Mutating an antibody Fv against a DUF6970 domain protein

The antibody covers a mixed surface on its target, a DUF6970 domain-containing protein from the SAR202 cluster. A helix and neighbouring strands supply a hydrophobic patch, while the loops beside it offer acidic side chains and a glycine-rich stretch of accessible backbone. All structures and binding effects described here are computed predictions, not laboratory measurements.

Target sequence: MAKWVADLEAGKVEFPPQSITKYQYQGQTVYHVVKQCCDQFSDLLDAEGNLIGHPDGGITGRGDGETQFSPSNLKGEEIWQGR

Starting antibody: VH: QVQLVQSGAEVKKPGSSVKVSCKASGGTDKYVPISWVRQAPGQGLEWMGWINIRRGKTNYAQKFQGRVIITADESSNTAYMELNSLKSEDTAVYYCAKELSPTFLESYYGKYDKETIWGQGTMVTVSS VL: DIVLTQTPLSLPVSLGDQASISCRSSQSLLHSDGNTYLHWYLQKPGQSPKLLIYKVSNRASGVPDRFSGSGSGTDFTLKISRVEAEDLGVYFCSQVSEDLPETFGAGTKLELK

The two are predicted to dock like this:
Amino acid sequence: MAKWVADLEAGKVEFPPQSITKYQYQGQTVYHVVKQCCDQFSDLLDAEGNLIGHPDGGITGRGDGETQFSPSNLKGEEIWQGR
Amino acid sequence: QVQLVQSGAEVKKPGSSVKVSCKASGGTDKYVPISWVRQAPGQGLEWMGWINIRRGKTNYAQKFQGRVIITADESSNTAYMELNSLKSEDTAVYYCAKELSPTFLESYYGKYDKETIWGQGTMVTVSS
Amino acid sequence: DIVLTQTPLSLPVSLGDQASISCRSSQSLLHSDGNTYLHWYLQKPGQSPKLLIYKVSNRASGVPDRFSGSGSGTDFTLKISRVEAEDLGVYFCSQVSEDLPETFGAGTKLELK
């Protein structure tokens, strides 16, 4: 995560996300990544930055069809905001 | 290049079963579901169900519930659709399809194309 | 299940004509998230279907701007401003609902007069 955020800050990423928000979710550190355009899948990442799944997005709106992510009662820490 | 390659055509007798394979290749996101859709000769398209290859979760159309079994082998990136108790009205081309999605890093360092990828289709003929 | 009714089922055209294809659903396709998951596919002879328009009006990658989609609720339209030979084939609308199976229209064959 730190290296990827550093690459974002340095402008090395051609298609940066709209946002990255850190959560403590069900006892785990996760990152929710929202893309800037085009009805792309969102990404839910674990603490190591590995893809857990796609809770939403895509042409169906269902993401990958099974990854649940309901953070409505959680305070997220925004670690990236698209520029 | 992302591709879905399906197994070959089959001729079956009524009452038997068929199992069609669909292999995904070309570096696509494994969490994106594979759907199964069929098209009877001269007819429209009919959705059958989908599977998430990574986790094996399935969803079936009610019409096929109890007759269709969709499975996956994550190590080979292959989905399977088995249709049991075949009837003549099951004669159709069977397609697999998925939404194109680059891998996590590719979505941030390369172009994103909004597209669905379909297999070439598998003709299943049910006749006595 | 949600029924999608396409009209016409056959649409004869000359190259350069404007074409319009209708898709009507048996119930509103407005999703609780505010989106409408109504899509259009083109199936050329001997080929698999290919995504043309997603979520009513958004063109898939590589789709020319002579294709446009519109509509809301139960009534949707695909328009081709100037038909080219590569546009011939069968057009299907499809829908993805929250609670019901995905369904397709019966298709509209775009063909030369």
């Amino acid at each position: 995560m730190a290296k990827w955020v550093a690459d974002l800050e340095a402008g090395k990423v051609e298609f940066p996300p709209q946002s990255i928000t850190k959560y403590q979710y069900q006892g785990q550190t996760v990152y929710h990544v929202v893309k800037q355009c085009c009805d792309q899948f969102s990404d839910l990442l674990d603490a190591e930055g590995n893809l857990i799944g796609h809770p939403d997005g895509g042409i169906t709106g269902r993401g990958d069809g099974e990854t649940q992510f309901s953070p409505s009662n959680l305070k997220g820490e925004e670690i990236w905001q698209g520029r | 290049q992302v591709q879905l390659v399906q197994s070959g055509a089959e001729v079956k007798k009524p009452g038997s079963s068929v199992k069609v394979s669909c292999k995904a290749s070309g570096g696509t996101d494994k969490y994106v579901p594979i759907s199964w859709v069929r098209q009877a000769p001269g007819q429209g398209l009919e959705w059958m169900g989908w599977i998430n290859i990574r986790r094996g979760k399935t969803n079936y159309a009610q019409k096929f519930q109890g007759r269709v079994i969709i499975t996956a082998d994550e190590s080979s990136n292959t989905a399977y659709m088995e249709l049991n108790s075949l009837k003549s009205e099951d004669t159709a081309v069977y397609y697999c399809a998925k939404e194109l999605s680059p891998t996590f890093l590719e979505s941030y360092y390369g172009k994103y194309d909004k597209e669905t990828i379909w297999g070439q289709g598998t003709m299943v003929t049910v006749s006595s | 299940d949600i029924v999608l009714t396409q009209t016409p089922l056959s649409l004869p055209v000359s190259l350069g004509d404007q074409a319009s294809i209708s898709c009507r659903s048996s119930q509103s396709l407005l999703h609780s998230d505010g989106n409408t998951y109504l899509h259009w596919y083109l199936q050329k002879p001997g080929q698999s279907p290919k995504l043309l328009i997603y979520k009513v009006s958004n063109r898939a990658s590589g789709v020319p701007d002579r294709f446009s989609g519109s509509g809301s609720g139960t009534d949707f339209t695909l328009k081709i401003s100037r038909v080219e030979a590569e546009d011939l084939g069968v057009y299907f609308c499809s829908q993805v609902s929250e609670d019901l199976p995905e369904t397709f229209g019966a298709g509209t064959k775009l063909e030369l007069k």

Residues are numbered sequentially along each chain, and antibody residues are marked heavy or light. At the start, heavy CDR-H3 reaches across the hydrophobic patch, CDR-H1 lies along target L51 to H54, and CDR-H2 meets target D64 to T67. The light chain covers target D39 and I59 to R62. Each mutant is built from, and compared with, the parent sequence, meaning the best design so far.

Mutant 1. What happens to predicted binding with heavy Y108L is that it stays about level. In CDR-H3, the tyrosine rests against target W4, P17, V33 and K35 and hydrogen-bonds to target D43 and, backbone to backbone, E14 and F15. Leucine instead settles against target W4, L8 and V13, and this alternative hydrophobic seat may offset the lost bonds. The parent sequence is kept.

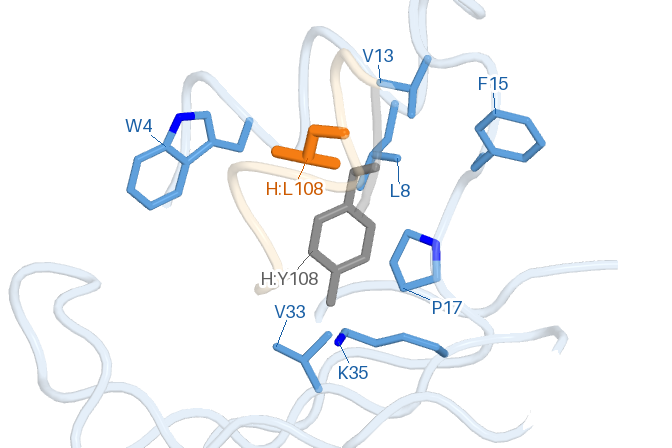
Heavy Y108L, with the old side chain in gray, the new one in orange, and target residues including W4, L8, V13 and P17 in blue. Throughout, dashed lines are the polar contacts of just the one model drawn; the description keeps to bonds found in a majority of the models.

Mutant 2. Heavy N52V/G110L, when compared with the parent sequence, produces tighter predicted binding. In CDR-H2, the asparagine hydrogen-bonds to the target D64 backbone and leans on target E66, whereas valine only grazes them. Heavy position 110 just brushes target F15 before and after. Elsewhere, heavy R55 gains a salt bridge to target D64 and heavy S101 gains hydrogen bonds to target Q40 and F41, although heavy F104 and Y108 lose some contact. The benefit may be indirect, and neither mutation can be credited alone. Both are carried forward.

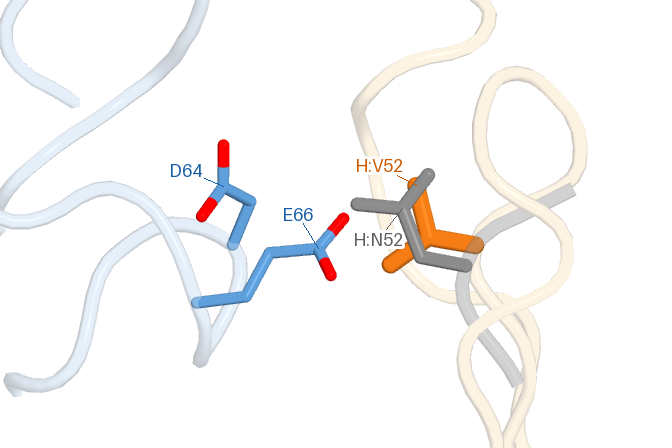
Heavy N52V beside target D64 and E66.

Mutant 3. Relative to the parent sequence, heavy K57S/K114W seems to strongly disfavor complex formation in the model. Serine replaces the lysine's packing against target E66 with a hydrogen bond. Tryptophan lies against target D39, G58 and I59, but gives up the hydrogen bonds from heavy K114 to the backbone of target C38 and D39. Heavy Y112 also lets go of target F15. Losing backbone bonds is a plausible cost, though the two mutations cannot be separated here. Neither is kept.

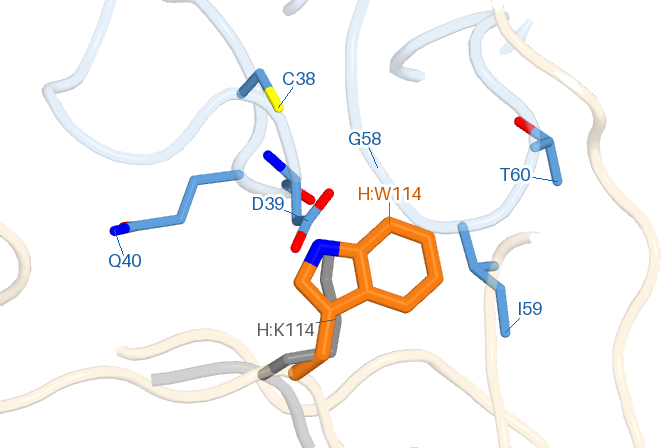
Heavy K114W among target C38, D39, G58 and I59.

Mutant 4. Heavy D29S is predicted to be unfavorable for binding. The CDR-H1 aspartate sits against target H54 and hydrogen-bonds to it, while serine makes no lasting contact. Heavy Y31 and R55 also lose their hold on target I52. A carboxylate is a good partner for histidine, and serine may be too short to substitute. The aspartate stays.

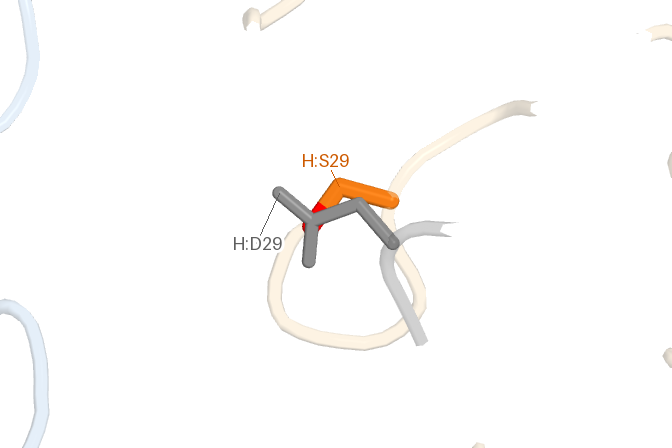
Heavy D29S, with the old binder overlaid on the new pose and no target residue near enough to draw.

Mutant 5. If we introduce heavy P102Q, what we see is tighter predicted binding. Proline and glutamine both hydrogen-bond to target K35 through their backbone, so the local contact does not explain the gain. Heavy V52 now meets target D64, heavy F104 regains target L45, and heavy Y108 bonds to the target W4 backbone, while heavy R55 and S101 lose polar contacts. Removing proline's constraint may let CDR-H3 settle differently. This mutation joins the parent sequence.

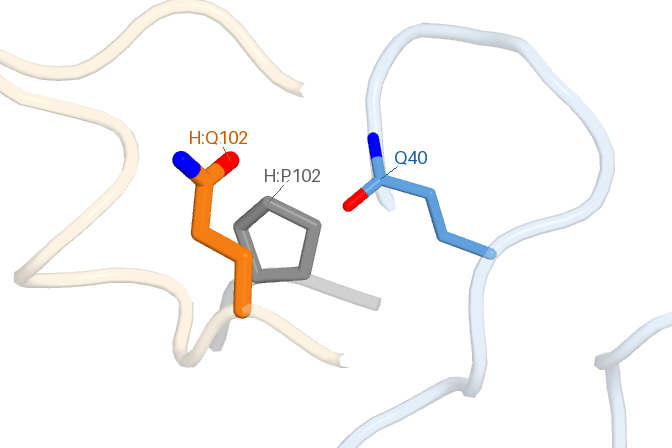
Heavy P102Q beside target Q40.

Mutant 6. For the light Y37Q/Y54N mutant, we'd expect binding to be weaker than the parent sequence's. Light Y37, in CDR-L1, covers target I59, T60 and G61; glutamine keeps only target T60, adding a hydrogen bond to its backbone. Light Y54, in the framework, covers target C38, D39 and I59; asparagine reaches only target D39. The broad rings probably bury these loops, especially the isoleucine, better than amides can. Both tyrosines stay.

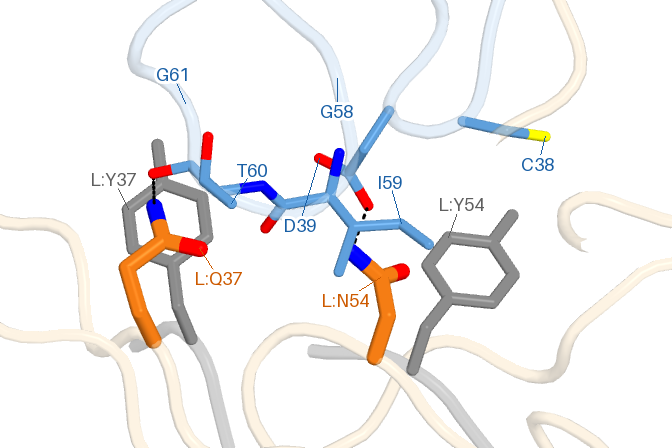
Light Y37Q/Y54N with target C38, D39 and G58 to G61.

Mutant 7. What happens to computed binding with heavy S107F is that it falls sharply. Serine only skims target V13 and F15, and phenylalanine adds packing against target P17. However, neighbouring heavy Y108 loses its contact with target L8 and its hydrogen bonds to the backbone of target W4 and E14. The ring appears to make room for itself at its neighbour's expense, and the mutation is dropped.

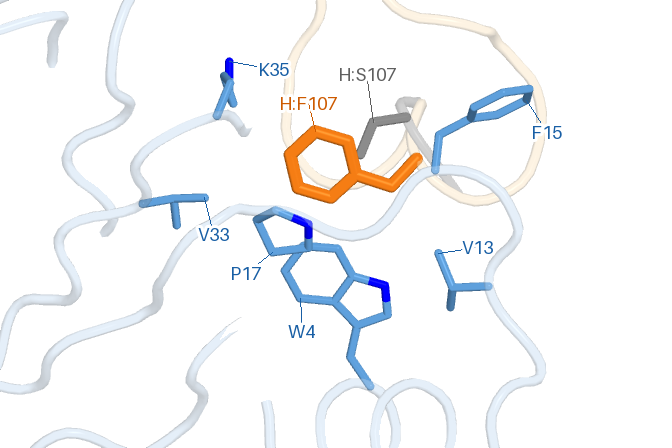
Heavy S107F with target residues including W4, V13, F15 and P17.

Mutant 8. Heavy D29P, when compared with the parent sequence, produces much looser modelled binding. The hydrogen bond and packing with target H54 disappear, and proline finds no stable partner. Heavy Y31 shifts from target I52 and G53 toward target H54 and D64. As with serine, the histidine pairing is lost, and proline's rigid backbone may further distort CDR-H1. The parent sequence is unchanged.

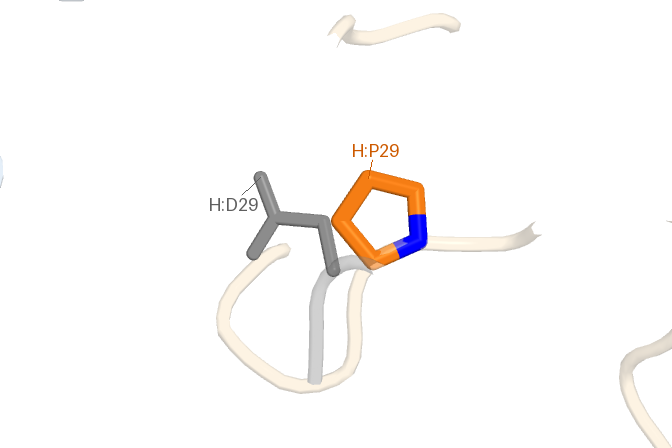
Heavy D29P, with the old binder superimposed on the new pose and no target residue within drawing range.

Mutant 9. Relative to the parent sequence, heavy F104S/S107D is predicted to strongly disfavor complex formation. Heavy F104 nestles among target W4, I20, V33 and L45, and its backbone hydrogen-bonds to target D43. Serine retains none of this, and aspartate at heavy 107, where contact was already faint, finds no steady partner. Removing the ring from the hydrophobic patch is a likely cause, though added negative charge near an acidic target may contribute. Both mutations are discarded.

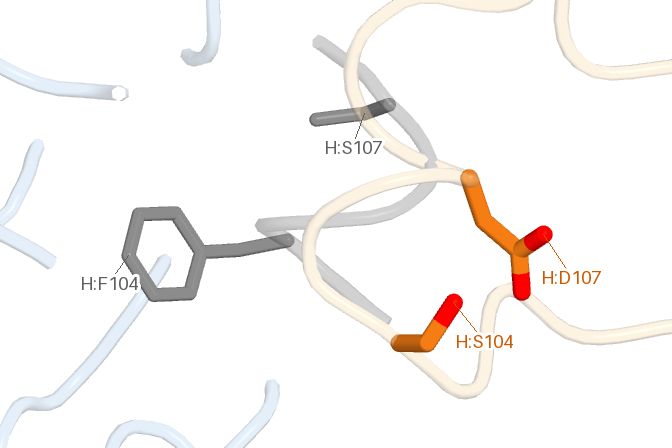
Heavy F104S/S107D, with the old binder overlaid on the new pose and no target residue close enough to show.

Mutant 10. Heavy D29Y is computed to be highly unfavorable for binding. The aspartate pairs with target H54, but the mutant cannot be placed reliably on the target, so there are no new contacts to interpret. The result fits the serine and proline mutants in suggesting a preference for aspartate, which is retained.

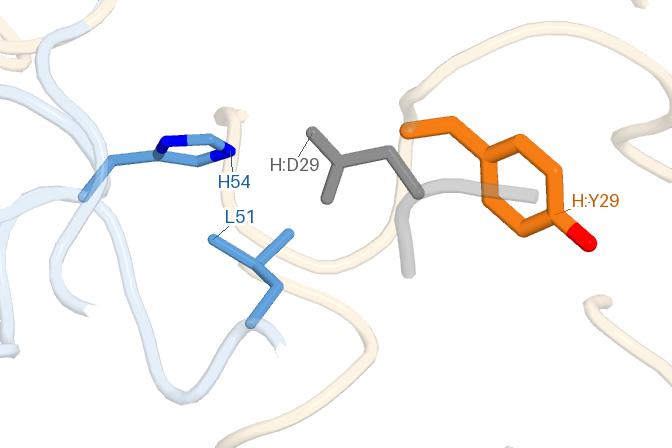
Heavy D29Y laid onto the parent's pose, beside target L51 and H54.

Mutant 11. If we introduce heavy K114N, what we see is looser predicted binding. Asparagine still touches target C38 but loses the lysine's hydrogen bonds to the backbone of target C38 and D39. Tryptophan lost the same bonds, which suggests that this site needs lysine's long reach and terminal amine. The lysine stays.

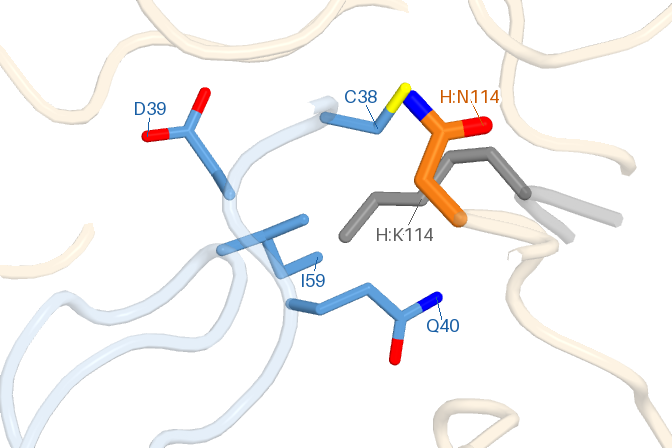
Heavy K114N with target C38, D39, Q40 and I59.

Mutant 12. For the heavy R55L mutant, we'd expect binding to be stronger than the parent sequence's. The CDR-H2 arginine lies against target E66 and hydrogen-bonds to target T67 and the target I52 backbone. Leucine keeps only the packing, while heavy Y31 regains a hydrogen bond to the target L51 backbone. Arginine's bonds may not have repaid the cost of desolvating and immobilizing a long, charged side chain. Leucine is carried forward.

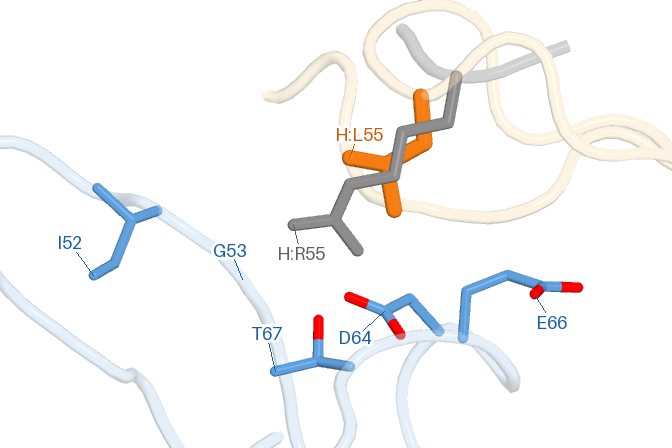
Heavy R55L with target I52, G53, D64, E66 and T67.

Mutant 13. What happens to predicted binding with heavy V32Y/S107L is that it drops steeply. In the parent, heavy V32 touches target F41, and heavy S107 now lies against target F15, pairing backbone to backbone with target E14 and F15. The mutant's placement is too uncertain to read contacts from. Both replacements are larger, so crowding is possible, but neither can be blamed alone. Neither is kept.

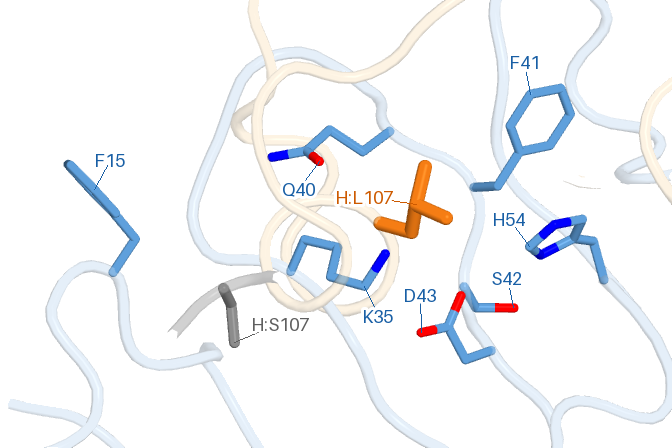
Heavy S107L laid onto the parent's pose, with target residues including F15, K35, F41 and D43.

Mutant 14. Light Y54I, when compared with the parent sequence, produces looser computed binding. Isoleucine preserves contact with target D39 and I59 but misses target C38, and heavy K114 loses its bond to the target D39 backbone. Asparagine also failed to reach the cysteine, so the span of the ring seems to matter more than hydrophobicity alone. Tyrosine is retained.

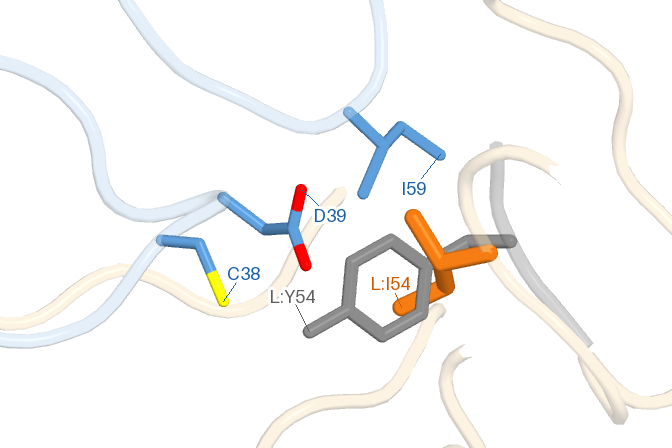
Light Y54I with target C38, D39 and I59.

Mutant 15. Relative to the parent sequence, light L100H seems to leave modelled complex formation essentially unaffected. The CDR-L3 leucine only grazes target R62, and histidine makes no persistent contact, so there is probably little to lose at this edge. The parent sequence stands.

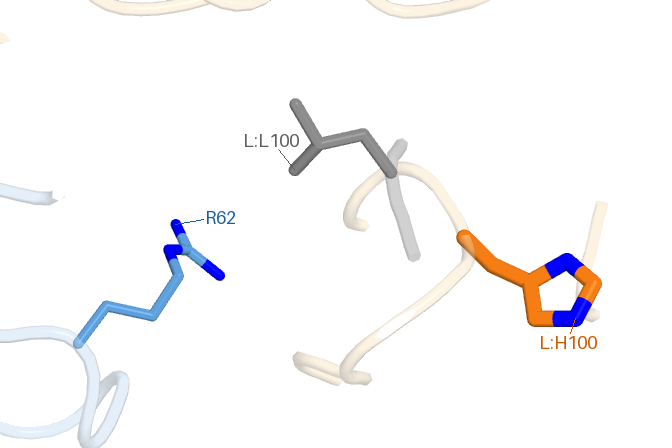
Light L100H beside target R62.

The best design overall is mutant 12, which carries heavy N52V/R55L/P102Q/G110L and an unchanged light chain. It is predicted to bind far better than the starting antibody, with a confidently modelled interface.

Final antibody: VH: QVQLVQSGAEVKKPGSSVKVSCKASGGTDKYVPISWVRQAPGQGLEWMGWIVIRLGKTNYAQKFQGRVIITADESSNTAYMELNSLKSEDTAVYYCAKELSQTFLESYYLKYDKETIWGQGTMVTVSS VL: DIVLTQTPLSLPVSLGDQASISCRSSQSLLHSDGNTYLHWYLQKPGQSPKLLIYKVSNRASGVPDRFSGSGSGTDFTLKISRVEAEDLGVYFCSQVSEDLPETFGAGTKLELK

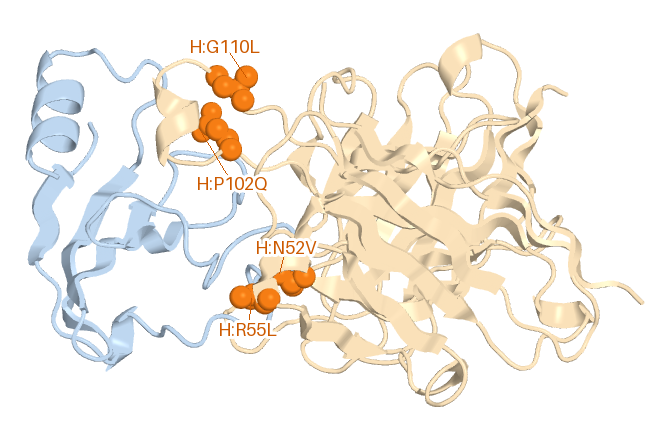
The whole final complex, with the target in pale blue, the antibody in pale orange, and side chains that differ from the start as orange spheres.

Against this target, the predictions favor aromatic cover: heavy F104 on the patch around target W4, I20, V33 and L45, and light Y37 and Y54 around target I59. Of these, only light Y54 is tested alone. They also favor specific polar partners, namely aspartate at heavy 29 for target H54 and lysine at heavy 114 for the backbone of target C38 and D39.

Near target D64 and E66, opposite charge appears unnecessary: the predictions prefer leucine at heavy 55, and valine at heavy 52 when introduced with leucine at heavy 110. In CDR-H3 they prefer glutamine to proline at heavy 102 and a small serine at heavy 107, while heavy 108 tolerates leucine. They argue against adding bulk at heavy 107, shrinking the aromatic cover, or trading away the polar partners at heavy 29 and 114.